Mutational trials of a nanobody against a Paracoccus DUF192 domain-containing protein

The site considered here, on a DUF192 domain-containing protein from Paracoccus, posed a problem of mixed chemistry. It consisted largely of loops rich in proline and glutamate, with some aromatic and basic residues and a short helical stretch bearing lysine and arginine. A binder had to accommodate both signs of charge and compensate for the water it displaced from polar groups.

Target sequence: MKLRAATVFLALLAYNPSLALAATCHPDRALFQGRGAPVEVSVEIADSGKERARGLMFRRDLPPGQGMLFIYESPQPISFWMRNTLIPLDMIFIDARGEVRHVHPMAQPLDETEIPGAAPGDPEPERLMVLEVPGGDAARLGIRPGMVLSHPRLPQDGALAPCD

Starting nanobody (VHH) sequence: QVQLQESGGGLVQAGGSLRLSCAASERLSSFKAMGWFRQAPGREREFLAQITWSSGRTYYAESVKDRTTISRDNAKNTVYLEMNNLNADDTGIYFCAAARRGFGIDEEKYGYWGQGTQVTVSS

Folding the sequences together gives this model.
Amino acid sequence: MKLRAATVFLALLAYNPSLALAATCHPDRALFQGRGAPVEVSVEIADSGKERARGLMFRRDLPPGQGMLFIYESPQPISFWMRNTLIPLDMIFIDARGEVRHVHPMAQPLDETEIPGAAPGDPEPERLMVLEVPGGDAARLGIRPGMVLSHPRLPQDGALAPCD
Amino acid sequence: QVQLQESGGGLVQAGGSLRLSCAASERLSSFKAMGWFRQAPGREREFLAQITWSSGRTYYAESVKDRTTISRDNAKNTVYLEMNNLNADDTGIYFCAAARRGFGIDEEKYGYWGQGTQVTVSS
Repeated sequence: MKLRAATVFLALLAYNPSLALAATCHPDRALFQGRGAPVEVSVEIADSGKERARGLMFRRDLPPGQGMLFIYESPQPISFWMRNTLIPLDMIFIDARGEVRHVHPMAQPLDETEIPGAAPGDPEPERLMVLEVPGGDAARLGIRPGMVLSHPRLPQDGALAPCD
Repeated sequence: QVQLQESGGGLVQAGGSLRLSCAASERLSSFKAMGWFRQAPGREREFLAQITWSSGRTYYAESVKDRTTISRDNAKNTVYLEMNNLNADDTGIYFCAAARRGFGIDEEKYGYWGQGTQVTVSS
């Protein structure tokens, strides 16, 4: 049963501060909130060294609105590449609070050039998660720095948009 | 050919400290990051520490961060690992690794590896 905002909205509209509402979470959905309507991406999870190393390698397609969510055990500086990756991808780098900190659009197939998870000069370069979507999908879906992820694998104590 | 040579391993008393060195055959500036990993008997190799070239930022595995330090001496092309308060679980082969095309905790980021040095912690 979704915690549908119908019950929560009635109470929250009367009492809602300006903070983000708790979100209904599911492991295979990444929900992003910002100024507009929420954005949802259906995700596969890569949360071991082996799964992350494989990633989306050798995939010949990835439908719009789908992606792979890479999850690390703790926040750290990271970089990605397109080794053995046959389709263009957008890379969305997310910190431990769920904030989108950096988006790298249109990473090109087979390009092994390093893609850092932080823009130059970012004083907080640590990332906990990375979402890969089809090249162009971050723009189409409106996912940009400053938006906030809800997902059950984020540490809930510090999440900007916790589950429930 | 990039060569990495670890030294400083051996037998250490429980509660003691280790200090490992890793001499690189190239200037450290040719790498994006240097790291230390270890492999206990019968276990997968695990990340311990990383130092990035450009910023000098260090990062540590959560399980060891309270007692571990990675550092470097650019003039000697050498990276160090210090670990204090050792116990039997710290026994294993310790590897130095270097990354030229990326960085992170996952082994596949590191293209160059030393042969490893054995550390044995006795009670």

All structures were models, and every gain, loss or preservation of binding was assessed by computation rather than measured. Residues were numbered sequentially along each chain, not by an antibody scheme. Each trial was made on, and compared with, the best design up to that point, termed the parent sequence. The starting nanobody could not be placed reliably on the target.

Trial 1. Arg57Val in CDR2, combined with Gly102Gln in CDR3, underperformed in silico. The pair replaced a long cation with a short branched hydrocarbon and added a polar side chain to a flexible loop position. Neither parent nor variant had a dependable binding geometry, so the loss could not be traced to a contact or to either mutation.

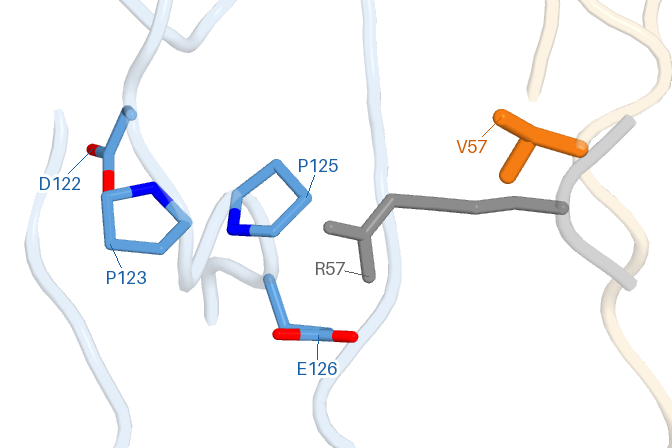
Arg57Val with target Asp122, Pro123, Pro125 and Glu126, showing the old side chain in gray, the new one in orange and the target residues in blue. These views use one predicted model apiece and draw its polar contacts as dashes; the text goes by what most predictions agree on, which may be fewer bonds.

Trial 2. With Arg57Ser alone, predicted affinity decreased. Serine kept the position polar but gave up the reach and charge of arginine. The complex remained uncertain, and the result suggested only that one of those properties was useful.

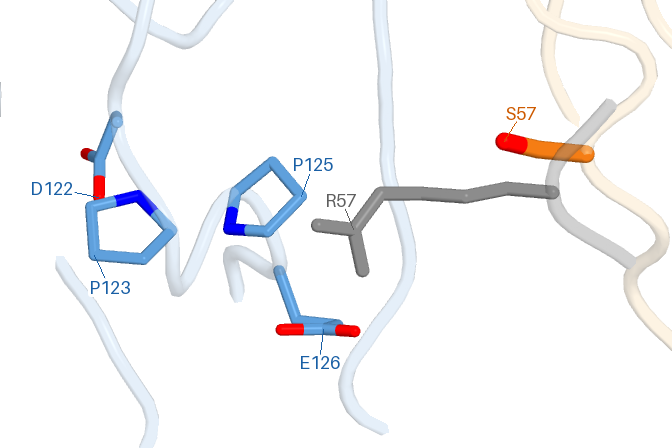
Arg57Ser with target Asp122, Pro123, Pro125 and Glu126.

Trial 3. Tyr59Arg, also in CDR2, lowered computed binding. A flexible cation replaced an aromatic ring and its hydroxyl group. Extra positive charge at this position brought no benefit despite the site's glutamates, although no trustworthy contacts were available to say why.

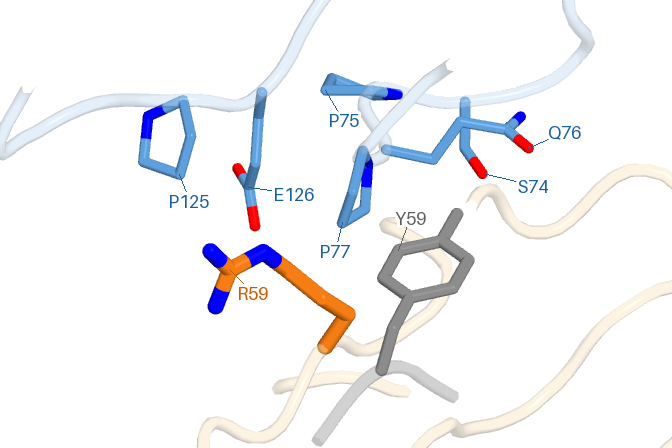
Tyr59Arg with target Ser74, Pro75, Gln76, Pro77, Pro125 and Glu126.

Trial 4. Lys32Ser in CDR1 and Arg101Met in CDR3 were together expected to hurt binding. Each removed a positive charge, which may have weakened attraction to the acidic loops. The placement of the nanobody was again unresolved, and the separate effects were unknown.

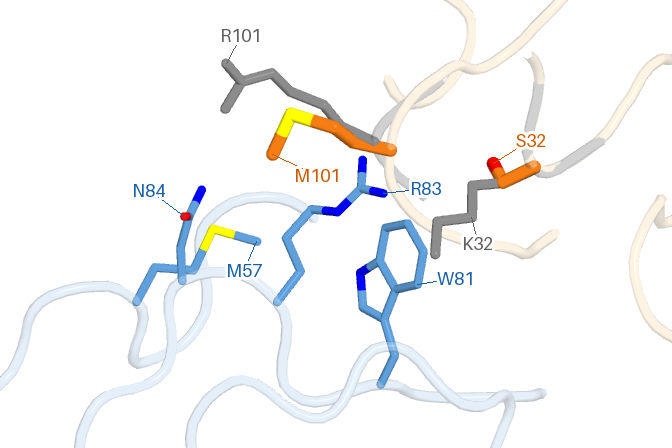
Lys32Ser and Arg101Met with target Met57, Trp81, Arg83 and Asn84, the old binder being laid onto the new pose.

Trial 5. Predicted affinity was lower for Lys32Ala. This single mutation implied that the long, basic side chain contributed something a methyl group could not, though the models were too uncertain to identify a partner. The starting sequence remained the parent.

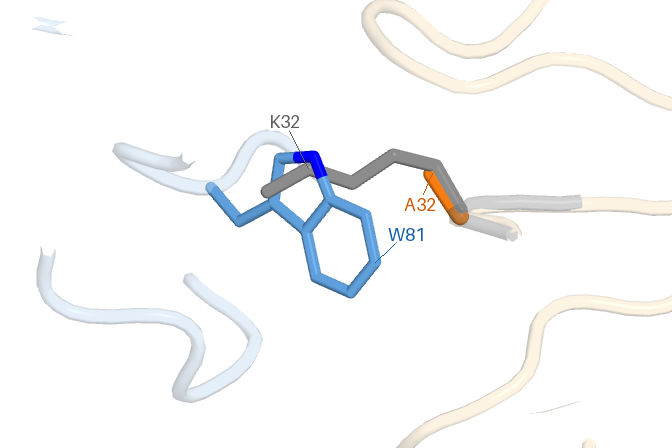
Lys32Ala with target Trp81, the old binder being laid onto the new pose.

Trial 6. Glu108Asp in CDR3 raised computed binding. The mutation preserved the negative charge while shortening the side chain by a methylene group. The complex could now be modelled with confidence, and binder Asp108 rested against Ala53 in the target's helical stretch. The shorter acid may have fitted better there, but the unresolved earlier complex prevented a direct comparison. This variant became the parent sequence.

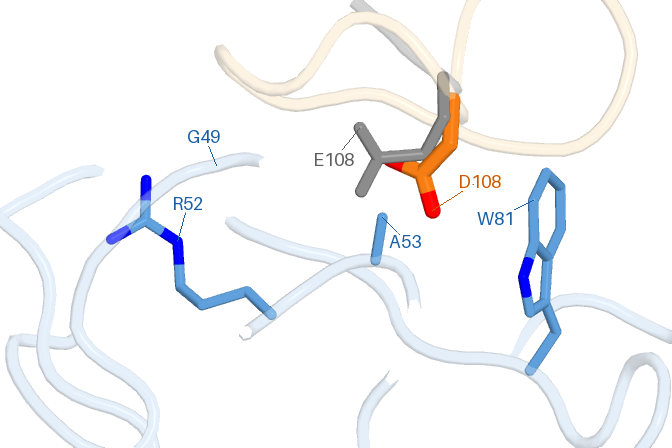
Glu108Asp with target Gly49, Arg52, Ala53 and Trp81.

Trial 7. Phe103Leu in CDR3 produced a large increase in predicted affinity. The phenylalanine had lain against target Pro77, Ile78, Ser79 and Glu114, with its backbone hydrogen-bonded to Ser79. Leucine retained that bond and the Pro77 contact, gave up the other packing, and added a hydrogen bond between its own main chain and that of Ser79. Elsewhere, binder Arg57 gained a hydrogen bond to the target Pro123 backbone, and binder Tyr59 both contacted and hydrogen-bonded to target Glu126. Binder Arg101 lost its packing with target Trp81, and binder Lys109 its bond to the Ser79 backbone. The smaller aliphatic side chain plausibly let the main chains pair and CDR2 seat more closely. Leu103 was carried forward.

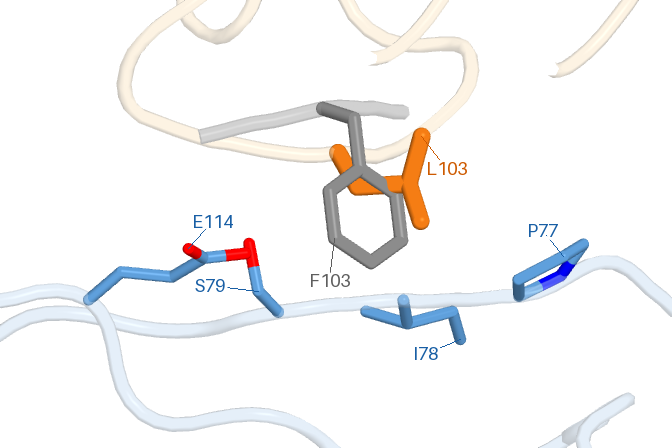
Phe103Leu with target Pro77, Ile78, Ser79 and Glu114.

Trial 8. Computed binding went down when Leu28Ile in CDR1 was paired with the reversion Asp108Glu. Neither residue at binder position 28 engaged the target consistently, and Glu108 touched target Ala53 just as Asp108 had. Binder Tyr60 even gained a backbone hydrogen bond to target Ser74, and binder Lys109 recovered its bond to the target Ser79 backbone. These contacts did not explain the decline. It agreed with the preference for aspartate in trial 6, although Leu28Ile could also have contributed.

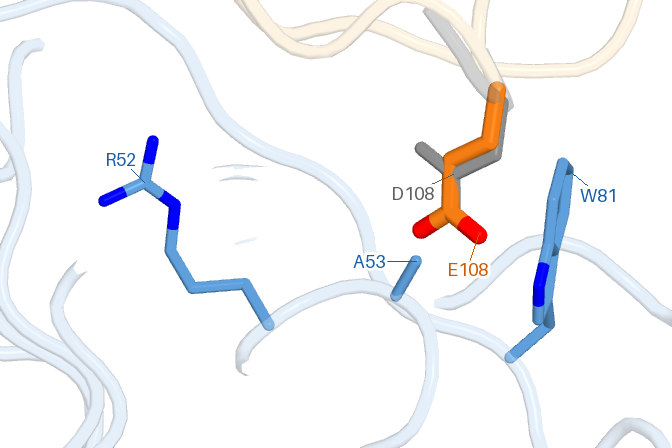
Asp108Glu with target Arg52, Ala53 and Trp81.

Trial 9. Trp53Ile in CDR2 underperformed by a wide margin in silico. Neither side chain made lasting contact with the target, yet the neighboring interactions changed. Binder Arg57 lost its bond to the target Pro123 backbone. Binder Tyr59 left target Glu126, instead lying against Pro75 and hydrogen-bonding to Ser74 and the Pro75 backbone. The bulky indole may therefore have supported the CDR2 conformation that presented these residues.

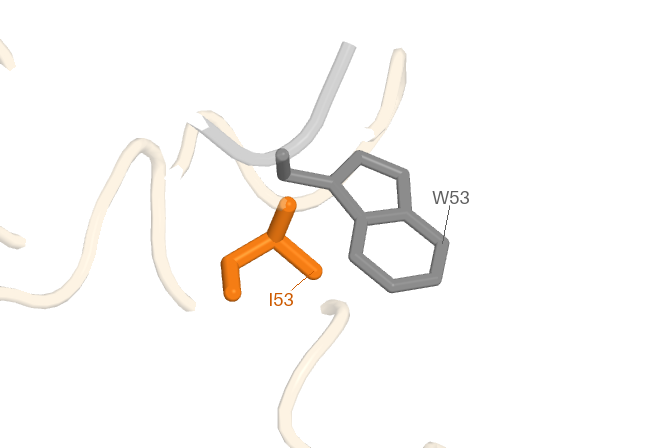
Trp53Ile, with no target residue near enough to be drawn.

Trial 10. Predicted affinity fell sharply with Arg101Ser and Asp106Glu, both in CDR3. Arg101 had only grazed target Trp81, Glu112 and Glu114, and serine kept just a faint contact with Glu114. Glu106 preserved the salt bridge that Asp106 had made with target Arg52. However, binder Asp108 separated from target Ala53, and binder Lys109 from target Trp81. Either the loss of a cation near the glutamates or the longer acid could have unsettled the loop, and the trial did not distinguish them.

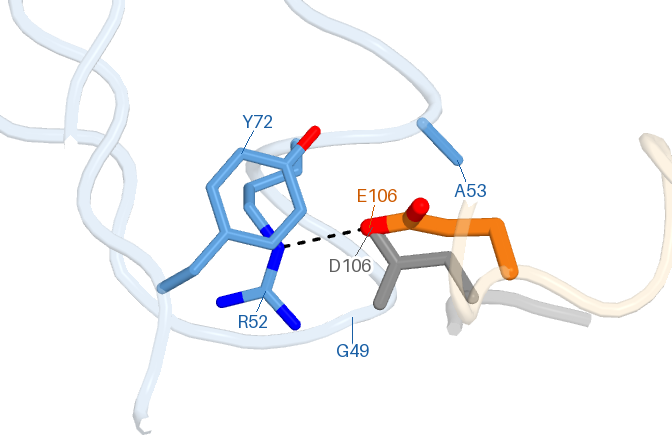
Asp106Glu with target Gly49, Arg52, Ala53 and Tyr72.

Trial 11. Arg57Ser, now made on the current parent sequence, decreased predicted affinity. Arginine had formed a salt bridge with target Glu126 and a hydrogen bond to the Pro123 backbone, whereas serine held no persistent contact. A long side chain with a charged, hydrogen-donating tip apparently suited this acidic loop, which offered a possible explanation for trial 2 as well.

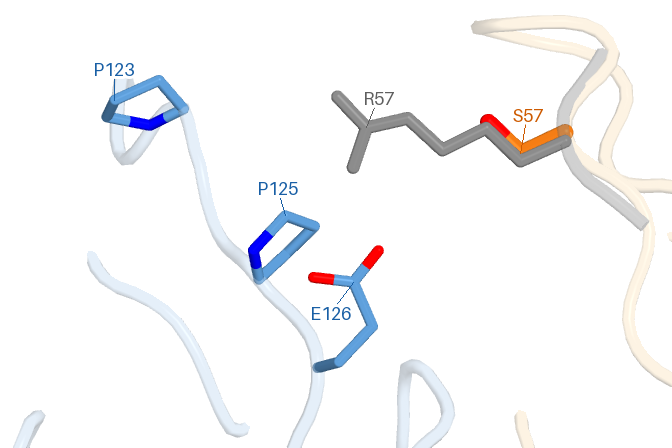
Arg57Ser with target Pro123, Pro125 and Glu126.

Trial 12. Gly102His in CDR3 was expected to hurt binding. Glycine had only brushed target Ser79, Trp81 and Glu114, and histidine pressed against each of them. Meanwhile, binder Asp108 moved from target Ala53 to Trp81. The added contact may have come at the cost of crowding or of a backbone shape that glycine adopted more easily. Either would also fit the result for glutamine in trial 1, where the mutation was not isolated.

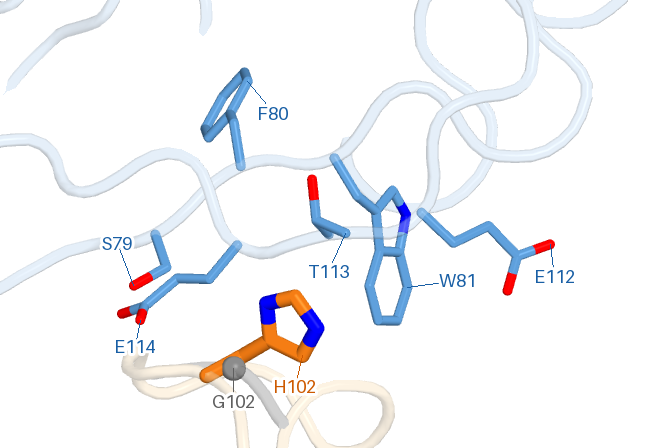
Gly102His with target Ser79, Phe80, Trp81, Glu112, Thr113 and Glu114.

Trial 13. For Arg57Lys together with Asp106Pro, predicted affinity was much lower. In the parent sequence, Arg57 had engaged target Pro123 and Glu126, and Asp106 had paired with target Arg52. The variant no longer had a reliable placement. Lysine retained the charge but lacked the broad hydrogen-bonding guanidinium group, while proline removed an acid and constrained the CDR3 backbone. Either or both could have been responsible.

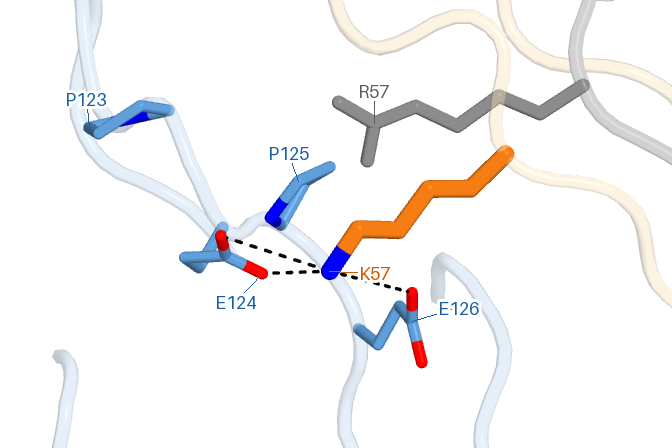
Arg57Lys with target Pro123, Glu124, Pro125 and Glu126.

Trial 14. Computed binding went down steeply with Tyr59Asn. Tyrosine had nestled against target Gln76, Pro77 and Glu126 and hydrogen-bonded to Glu126. Asparagine made only marginal contact with Pro75, Gln76 and Pro77. The nanobody shifted, and its Arg57 came against target Pro77 while losing the bond to the Pro123 backbone. Together with trial 3, this suggested that polarity alone was insufficient and that the ring provided both a flat surface against proline and a well-positioned hydroxyl.

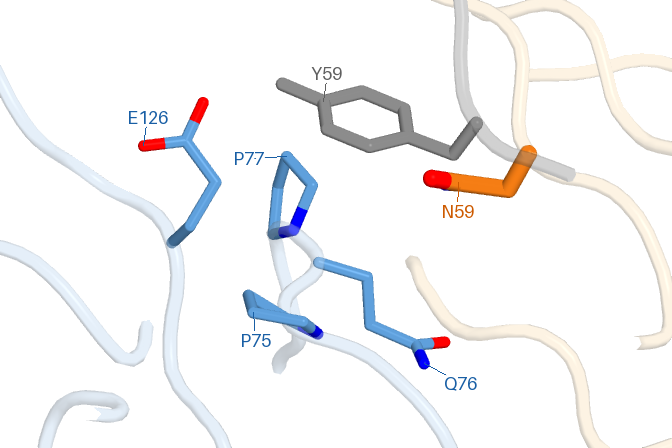
Tyr59Asn with target Pro75, Gln76, Pro77 and Glu126.

Trial 15. Leu103Ile and Ile105His, both in CDR3, together outperformed the parent sequence in silico. Ile103 kept leucine's contact with target Pro77 and its backbone bonds to Ser79, and also reached Ile78. Ile105 had touched target Tyr72 and Gln76, with a backbone bond to Gln76. Histidine gave up Tyr72 but kept the Gln76 interactions and added a side-chain hydrogen bond to that residue. Binder Lys109 regained its bond to the target Ser79 backbone, while binder Tyr59 lost contact with Gln76 and binder Asp106 came near the like-charged target Glu73. Better nonpolar fit and a polar partner for Gln76 may have outweighed these costs, but neither mutation could be credited alone. Both were retained.

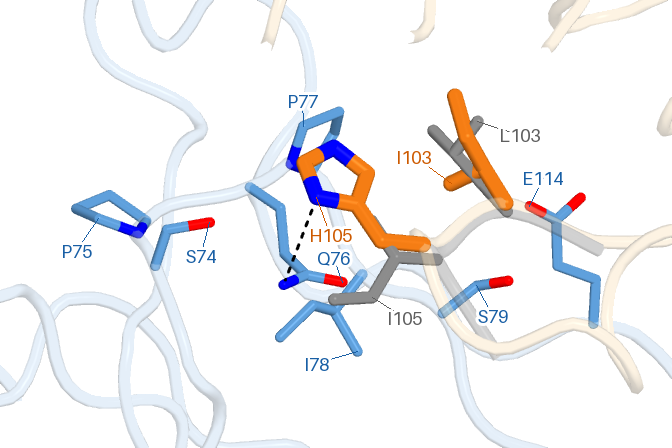
Leu103Ile and Ile105His with target Ser74, Pro75, Gln76, Pro77, Ile78, Ser79 and Glu114.

The best design overall carried Phe103Ile, Ile105His and Glu108Asp relative to the start. Its predicted affinity was far higher than that of the starting nanobody, and its interface was modelled with confidence.

Final sequence: QVQLQESGGGLVQAGGSLRLSCAASERLSSFKAMGWFRQAPGREREFLAQITWSSGRTYYAESVKDRTTISRDNAKNTVYLEMNNLNADDTGIYFCAAARRGIGHDEDKYGYWGQGTQVTVSS

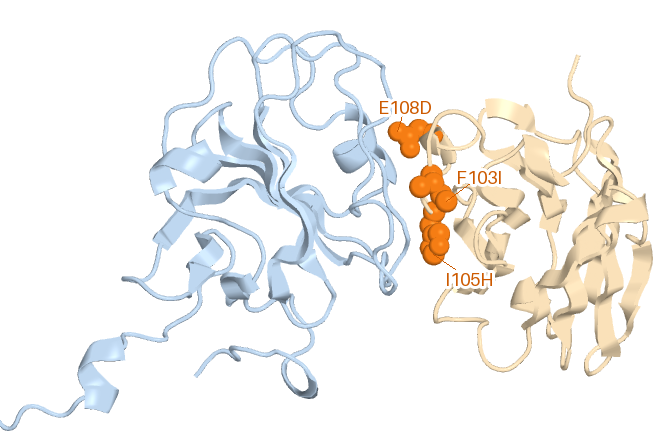
The final complex, with the target in pale blue, the binder in pale orange and the side chains that differ from the start as orange spheres.

The predictions favored a binder whose CDR3 ran along target residues 76–79. This called for an aliphatic residue at binder position 103, against Pro77 and with its backbone bonded to Ser79. Histidine at 105 complemented Gln76, although it was tested only alongside Ile103. Glycine was preferred at 102 and the shorter acid at 108, while binder Lys109 met target Trp81 and the Ser79 backbone. In CDR2, the models favored Arg57 for target Pro123 and Glu126, Tyr59 for target Pro77 and Glu126, and Trp53 as a probable support.

Further salt bridges in the final model joined binder Lys32, Arg101, Asp106 and framework Glu44 to target Glu114, Glu112, Arg52 and Lys50, respectively. Of these binder residues, only Lys32 was mutated in isolation, and Arg101 and Asp106 also lay near like charges, target Arg83 and Glu73. The predictions argued against shortening the basic residues at 32 and 57, replacing the aromatics at 53 and 59, or placing bulky rings at 102 and 103, even where those rings touched more of the target.